# A nanobody interface on the Corynebacterium DUF1707 SHOCT-like domain

The binder covered a mostly helical surface of the DUF1707 SHOCT-like domain-containing protein from Corynebacterium, where exposed hydrophobic side chains lay among polar and charged ones. All structures and binding outcomes here were computed, not measured.

Target sequence, possibly one domain of the protein: MDDHLRLSDNERISAMSALATHFTEGRLDTSEFDERTLAASQAKTRGDLRPLFDDLPGQLPAALDGARR

Starting nanobody (VHH), 126 residues: QVQLVESGGGLVQAGGSLRLSCAASGNISKSYLLGWYRQTPGSQRELVATIATYANDDAGNTNYVDSVKGRFTISGDNAKNTVYLQMSSLKPEDTAVYYCNLLQLASGGDSAESYWGQGTQVTVSS

The predicted pose of the binder on its target:
């Protein structure tokens, strides 16, 4: 995982959309969704995104999709 | 600066349909996340549906809360900078003020911008 690689605008938007999926599935409450989408929108590197998804299951956004578990 | 104007709300009988529009004007990024939210008096705004729009003009991912899946459809027209919420099989529980929100990124990703519309009332009578 290359956490220092910088994100594109599309990758930030994709991360926010992935967070919206988790919110609609009930894994995030409104406050958590708001906080994490703001953080995702301001993320500069893959390492900035990773903590936002560490406690969430399922498909990772494309910028973080480098390992199987 | 971006301005969002919702339209298409109104009074409709249960089982009916409405189509909401969110028209965006101003300095709109090529990539953004647009969401429809709804709010009843005394409650916080609740997410209803989102659509992500990407700079390469791909139709982005859509998401819906469970209570509207199969009944509501979010879609976009990038040429008009407009996003729609098609609402079908409406229930009294869908009564709310509906707001659109646009979250976009400045070129280069240095800042996030969030904009809200003024809202449009949807009232579903039994």
């Amino acid at each position: 995982m290359d956490d220092h690689l910088r994100l594109s605008d599309n990758e930030r938007i994709s991360a926010m959309s992935a967070l919206a999926t988790h919110f609609t599935e009930g894994r995030l409450d409104t406050s958590e969704f708001d906080e994490r989408t703001l953080a995702a929108s301001q993320a500069k590197t893959r390492g900035d995104l990773r903590p936002l998804f560490d406690d969430l299951p399922g498909q990772l956004p494309a910028a973080l999709d480098g390992a199987r578990r | 600066q971006v301005q969002l104007v919702e339209s298409g709300g109104g009074l409709v009988q249960a089982g009916g349909s409405l189509r909401l529009s969110c028209a965006a004007s101003g300095n709109i990024s090529k990539s953004y996340l647009l969401g429809w939210y709804r709010q009843t008096p005394g409650s916080q705004r609740e997410l209803v549906a989102t659509i992500a729009t990407y700079a390469n003009d791909d139709a982005g991912n859509t998401n819906y809360v469970d209570s509207v899946k199969g009944r509501f459809t979010i879609s976009g027209d990038n040429a008009k900078n407009t996003v729609y919420l098609q609402m079908s099989s409406l229930k009294p529980e869908d009564t709310a003020v509906y707001y659109c929100n646009l979250l976009q990124l400045a070129s280069g990703g240095d800042s996030a911008e969030s904009y809200w519309g003024q809202g449009t009332q949807v009232t579903v009578s039994s």

Numbering is sequential along each chain, with no antibody scheme. At the start, the binder's CDR1 and CDR2 met the target helix running through Asn10, Ile13, Met16 and Ala20. Its framework reached target Phe23, Thr24 and Phe33, and CDR3 extended from target Asp9 to Ser41 and Lys44. Each mutant was built on the current lead, the best design up to that point.

## The loops along target Asp9 to Ala20

Ala52Asn, in CDR2, lost predicted binding strength against the starting design. The alanine had only grazed target Ile13 and Ser17, and the mutant could not be placed reliably on the target. There may have been little room for a larger side chain so near the helix.

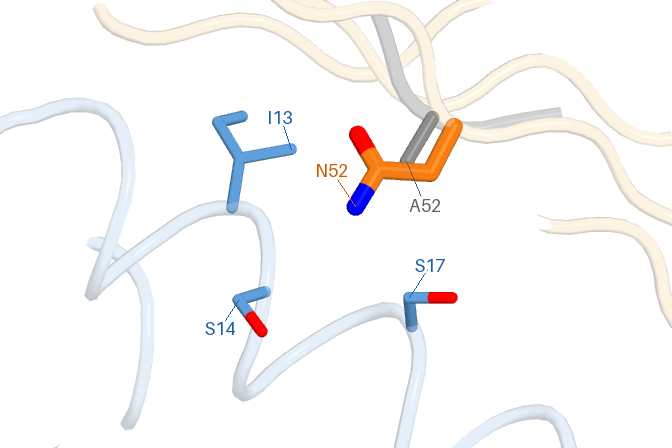
Ala52Asn beside target Ile13, Ser14 and Ser17, with the old side chain in gray, the new one in orange and target residues in blue. These views use one predicted model apiece and draw its polar contacts as dashes; the discussion ignores those that don't recur across predictions.

Leu33Gly, in CDR1, underperformed the current lead in the predictions. The leucine had rested against target Met16, and with glycine the binding mode became uncertain. Removing the side chain probably cost a hydrophobic contact and may also have loosened the backbone.

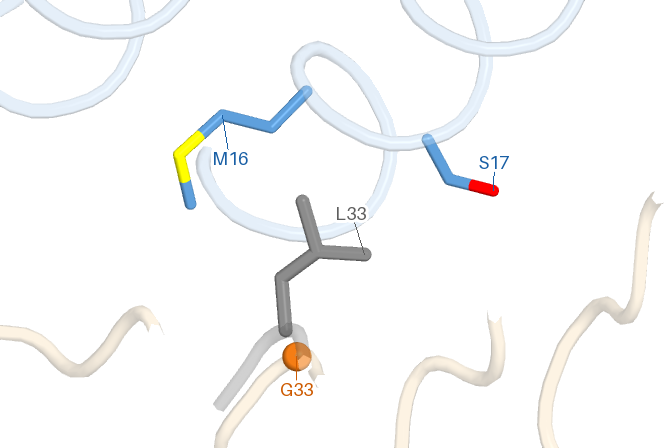
Leu33Gly with target Met16 and Ser17.

Ala106Tyr, in CDR3, brought a decline in predicted affinity. The alanine had sat at the edge of the interface, just within reach of target Asp9. No dependable complex was modelled with tyrosine, so the contacts left the loss unexplained.

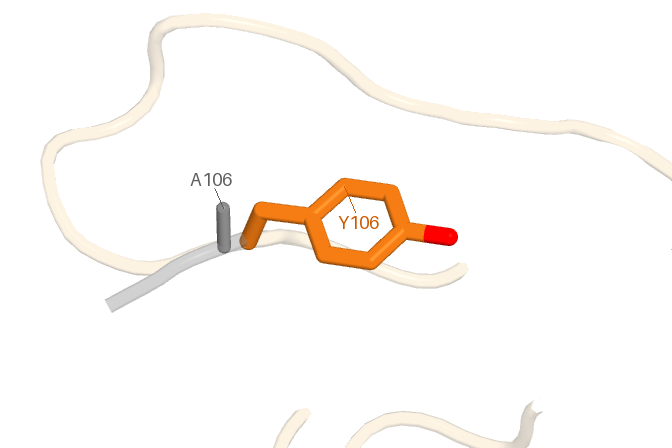
Ala106Tyr, with no target residue near enough to draw.

When Thr50Met/Ala52Ile/Gly108Tyr was introduced, predicted binding declined. In CDR2, Thr50 had lain against target Ala20 and Ala52 near Ile13 and Ser17, while Gly108 in CDR3 had brushed target Asp9 and Arg12. All three replacements added bulk, so crowding was plausible, but the mutant had no reliable pose and no single replacement could be blamed.

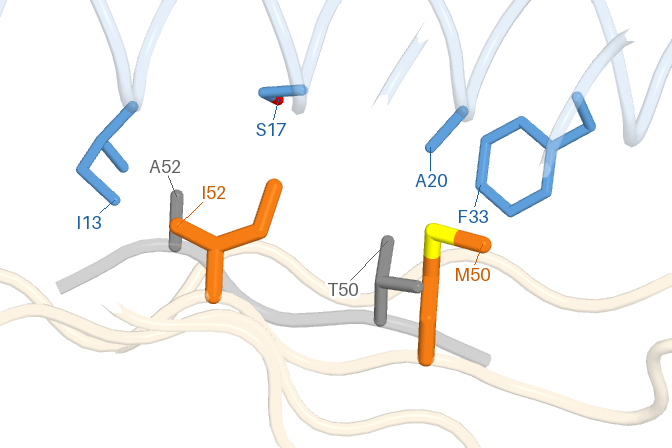
Ala52Ile and Thr50Met with target Ile13, Ser17, Ala20 and Phe33.

Predicted affinity after Ser31Leu/Tyr32Ile/Ala106Lys was reduced. The binder's Ser31 had hydrogen-bonded to target Asn10 and contacted Ile13, whereas Tyr32 and Ala106 had made only glancing contacts with target Ile13 and Asp9, respectively. A leucine side chain cannot form that hydrogen bond, which may have contributed, though the mutant's placement was too uncertain to tell. The starting design remained the current lead.

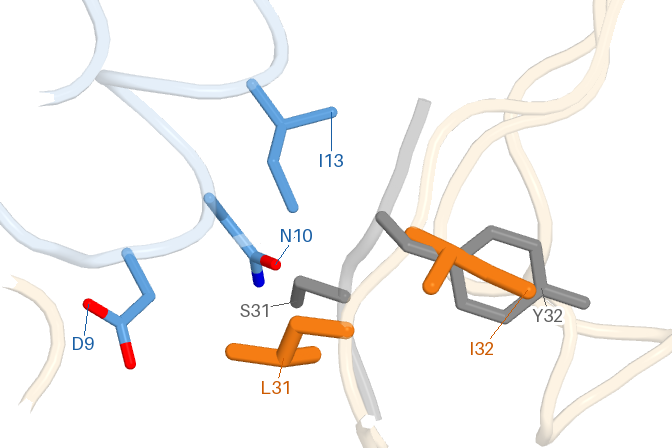
Ser31Leu and Tyr32Ile with target Asp9, Asn10 and Ile13.

## The surface between target Ile13 and Ser41, and its rim

With Tyr54Leu/Leu103Trp/Ala112Leu, predicted affinity rose. In CDR2, Leu54 kept the tyrosine's contacts with target Asn10 and Ile13 but not Ser14. In CDR3, Trp103 retained target Met16 and Ser41 and added Thr37 and Leu38. Leu112 reached target Ile13 and Met16, where alanine had met only Ser41, and formed a backbone-to-backbone hydrogen bond with Ser41.

Elsewhere, the binder's Asp110 gained a salt bridge to target Arg6, and Leu105 lost contact with target Arg12 and Ser41. The larger CDR3 side chains seemed to fill the space between two target helices more fully, although this mutant could not separate the three contributions. It became the current lead.

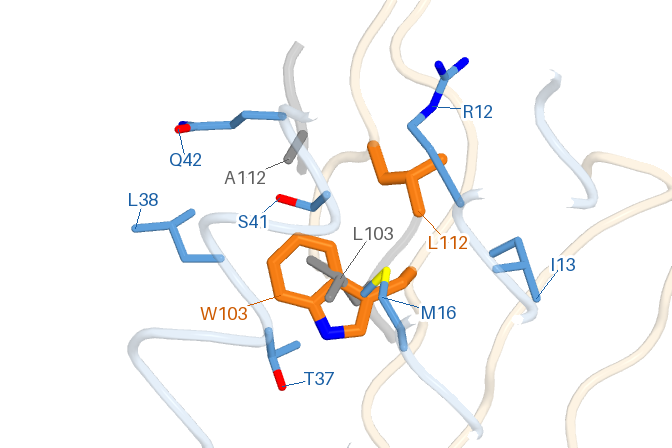
Leu103Trp and Ala112Leu with target Ile13, Met16, Thr37, Leu38 and Ser41.

Leu33Val/Ala52Ile/Leu54Tyr lost a great deal of predicted strength against the current lead. Leu33 had contacted target Ile13 and Met16, Leu54 had contacted target Asn10 and Ile13, and Ala52 had lain close to the same helix. The mutant yielded no trustworthy pose. Shortening position 33 and enlarging position 52 both echoed earlier losses, but neither they nor the restored tyrosine were tested alone.

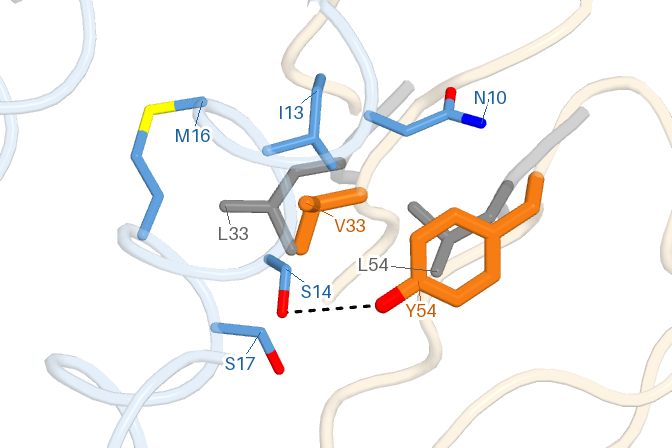
Leu54Tyr and Leu33Val with target Asn10, Ile13, Ser14, Met16 and Ser17.

Tyr32Asn, in CDR1, outperformed the current lead by a wide predicted margin. Both side chains merely skimmed target Ile13, and the only new contact was between the binder's Ser31 and target Asp9. The contacts did not explain so large a gain, though asparagine may have suited the loop's conformation better. The replacement was carried forward.

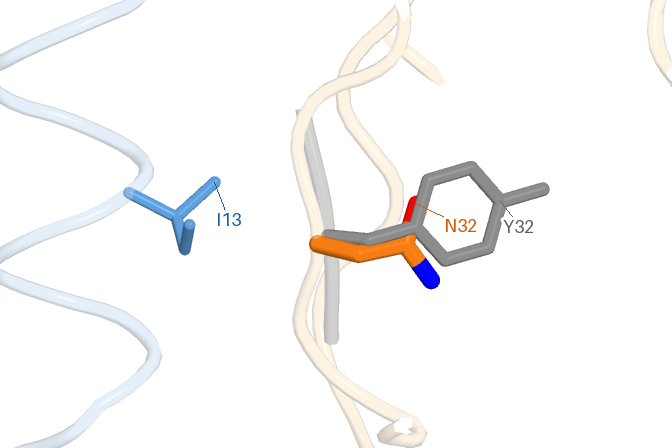
Tyr32Asn beside target Ile13.

## CDR3 near target Asp9, Arg12 and Ser41

Glu113Gln produced no real departure from the current lead in predicted affinity. Neither side chain made a lasting contact with the target, which probably explained why removing the charge mattered little. The replacement was not kept.

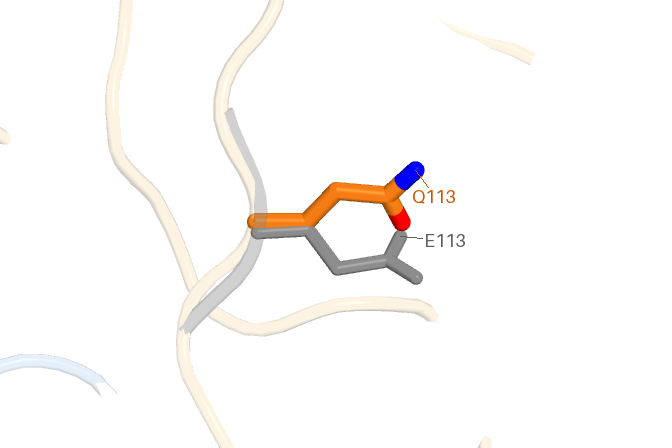
Glu113Gln, with no target residue near enough to draw.

When Leu112Glu was introduced, predicted binding declined sharply. The leucine had fitted among target Arg12, Ile13, Met16 and Ser41, with its backbone hydrogen-bonded to Ser41. Glutamate held none of these contacts, despite the arginine nearby. The binder's Asp110 also lost its packing against target Lys44, and new contacts from Leu33, Trp103 and Leu105 did not compensate. Burying a carboxylate against isoleucine and methionine was probably too costly, so the leucine stayed.

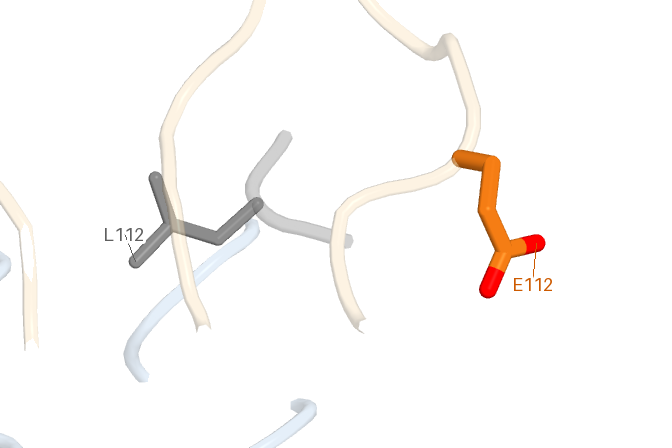
Leu112Glu, with the old binder laid onto the new pose and no target residue near enough to draw.

Predicted affinity after Leu105Ser was improved. The leucine had simply leaned on target Asp9, whereas serine hydrogen-bonded to it. The binder's Asp110 gained a salt bridge to target Arg12 and Leu112 reached Asp9, while framework Asn63 lost one hydrogen bond to target Ser17. A small hydroxyl side chain appeared to suit the carboxylate better than a hydrocarbon did, and this mutant became the current lead.

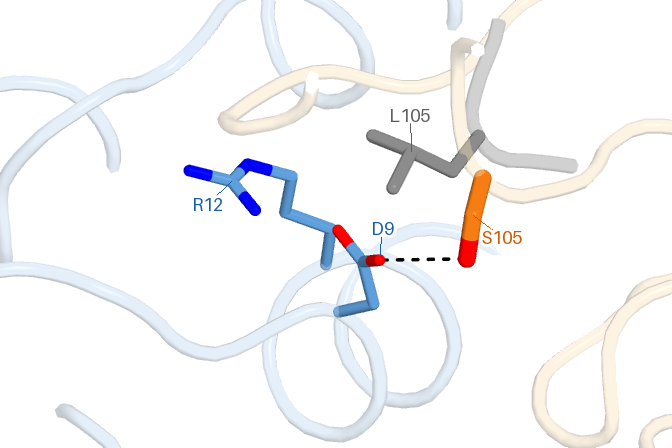
Leu105Ser with target Asp9 and Arg12.

With Ala52Glu/Trp103Leu/Ser111Trp, predicted affinity fell steeply. Glu52 gained a hydrogen bond to target Ser17, but Leu103 only brushed target Ile13 and Met16, where tryptophan had lain against Met16, Thr37 and Ser41. Trp111, like the serine before it, stayed loosely near target Arg12, Ser41, Gln42 and Lys44. The binder also lost the backbone hydrogen bond between Asp110 and target Lys44, along with contacts to target Thr30 and Asp9. Losing the large ring at position 103 was a likely contributor, though the other two replacements could have shared the blame.

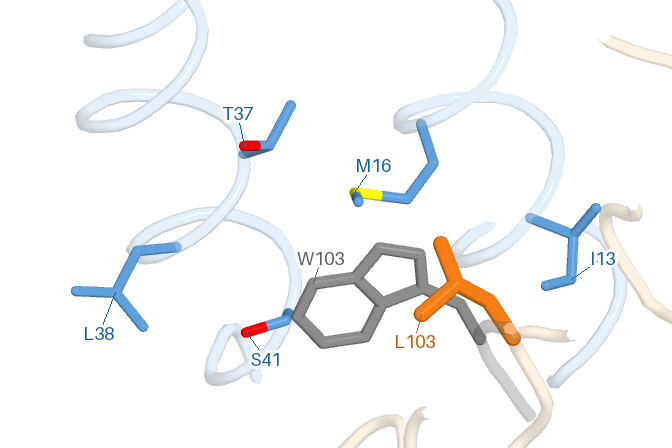
Trp103Leu with target Ile13, Met16, Thr37, Leu38 and Ser41.

Asp110Pro roughly kept the predicted strength of the current lead. Aspartate had formed salt bridges with target Arg6 and Arg12 and backbone hydrogen bonds with Arg12 and Lys44, while proline made only fleeting contacts in that area. The contacts did not account for the tie. Exposed salt bridges may have been worth little in water, or a stiffer loop may have offset their loss. Asp110 was retained.

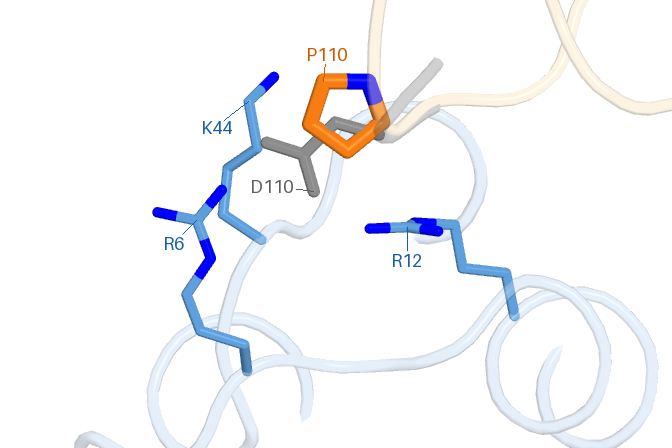
Asp110Pro with target Arg6, Arg12 and Lys44.

## Target Asn10, Met16 and their neighbours

Ala55Glu, in CDR2, about matched the current lead in the predictions. The hydrogen bond to target Asn10 involved the backbone and survived the replacement, and glutamate added some packing against Asn10. The binder's Leu54 gained target Ser14 while its Ser31 lost Asp9. These small shifts apparently balanced out, and alanine was kept.

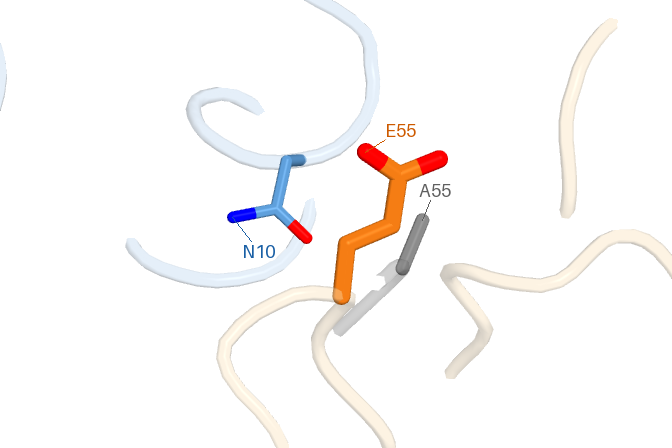
Ala55Glu beside target Asn10.

Asn32Asp/Leu33Met/Ser105Val brought a decline in predicted affinity. Asp32 stayed on the margin of target Ile13, and Met33 kept target Met16 but traded Ile13 for Ser17. Val105 still touched target Asp9 but without the hydrogen bond. The binder's Ser31 and Leu112 also lost Asp9, although Trp103 picked up target Leu38. A weaker hold on Asp9 would fit the earlier result at position 105, but the three effects were not separated.

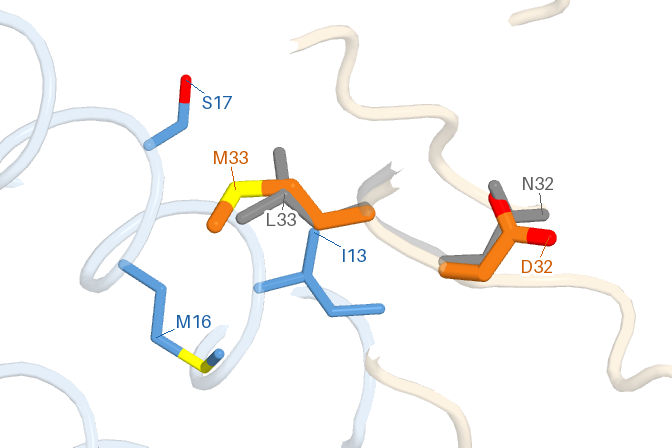
Leu33Met and Asn32Asp with target Ile13, Met16 and Ser17.

When Leu33Ile was introduced, predicted binding held about steady. Isoleucine preserved the contacts with target Ile13 and Met16 and added Ser17, while the binder's Leu54 reached target Ser14. A branched hydrophobic side chain of the same size seemed to do the same job, and the current lead was unchanged.

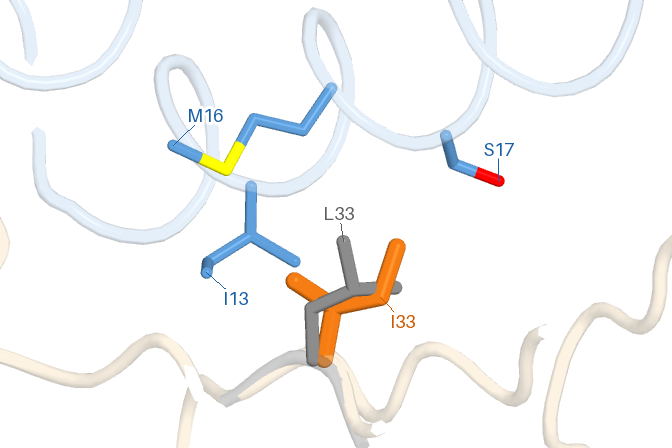
Leu33Ile with target Ile13, Met16 and Ser17.

Predicted affinity after Trp103Gly was greatly reduced. Contacts with target Met16, Thr37 and Ser41 gave way to a faint one with Ile13. The framework shifted too: the binder's Gln44, Leu47 and Asn63 lost target Thr30, Phe33 and Ala20, respectively, and new contacts with target Ser17, Thr24 and Leu38 did not make up for it. This single replacement suggested that the tryptophan both filled the centre of the interface and helped seat the whole binder.

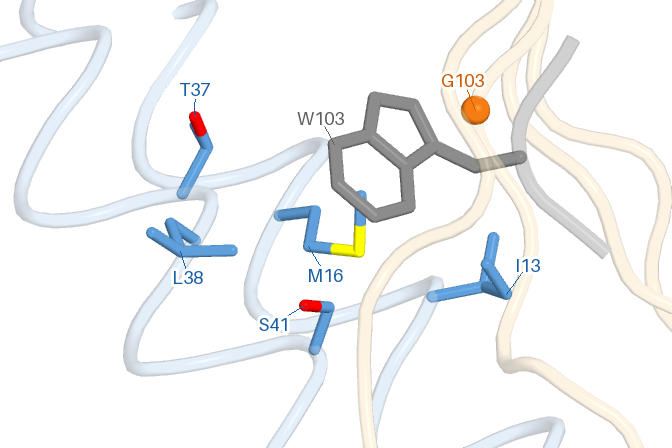
Trp103Gly with target Ile13, Met16, Thr37, Leu38 and Ser41.

## The whole interface

The best design overall carried Tyr32Asn/Tyr54Leu/Leu103Trp/Leu105Ser/Ala112Leu. It was predicted to bind far better than the starting nanobody, and its interface was modelled with confidence.

Final sequence: QVQLVESGGGLVQAGGSLRLSCAASGNISKSNLLGWYRQTPGSQRELVATIATLANDDAGNTNYVDSVKGRFTISGDNAKNTVYLQMSSLKPEDTAVYYCNLWQSASGGDSLESYWGQGTQVTVSS

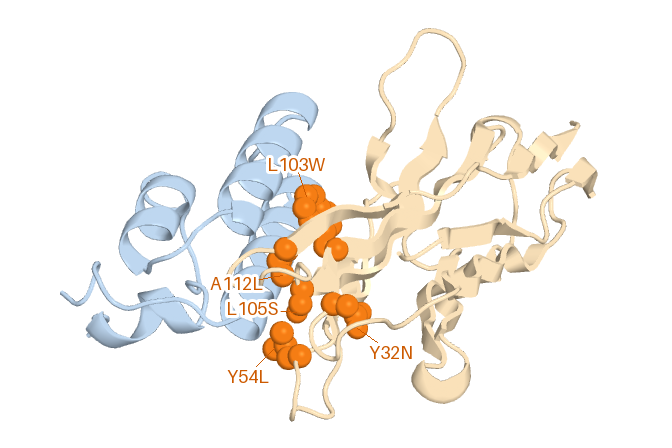
The final complex, with the target in pale blue, the binder in pale orange and side chains that differ from the start as orange spheres.

The predictions favored a hydrophobic centre over target Ile13, Met16, Thr37 and Ser41, made from a large aromatic at binder position 103, leucine at 112, and leucine or isoleucine at 33. At the rim they favored serine at 105 to hydrogen-bond with target Asp9, and asparagine at 32 for reasons the contacts left unclear. Leu54 was favored only as part of a group. The modelled interface also included hydrogen bonds from binder Ser31 to target Asn10 and from framework Asn61 and Asn63 to target Ser17 and Thr21, with Leu47 against target Phe23 and Phe33, though none of these was tested alone.

Binder positions 55, 110 and 113 each tolerated the one replacement tried. The predictions disfavored glycine at 33 or 103, a negative charge at 112, and every mutant that enlarged Ala52 or Ala106.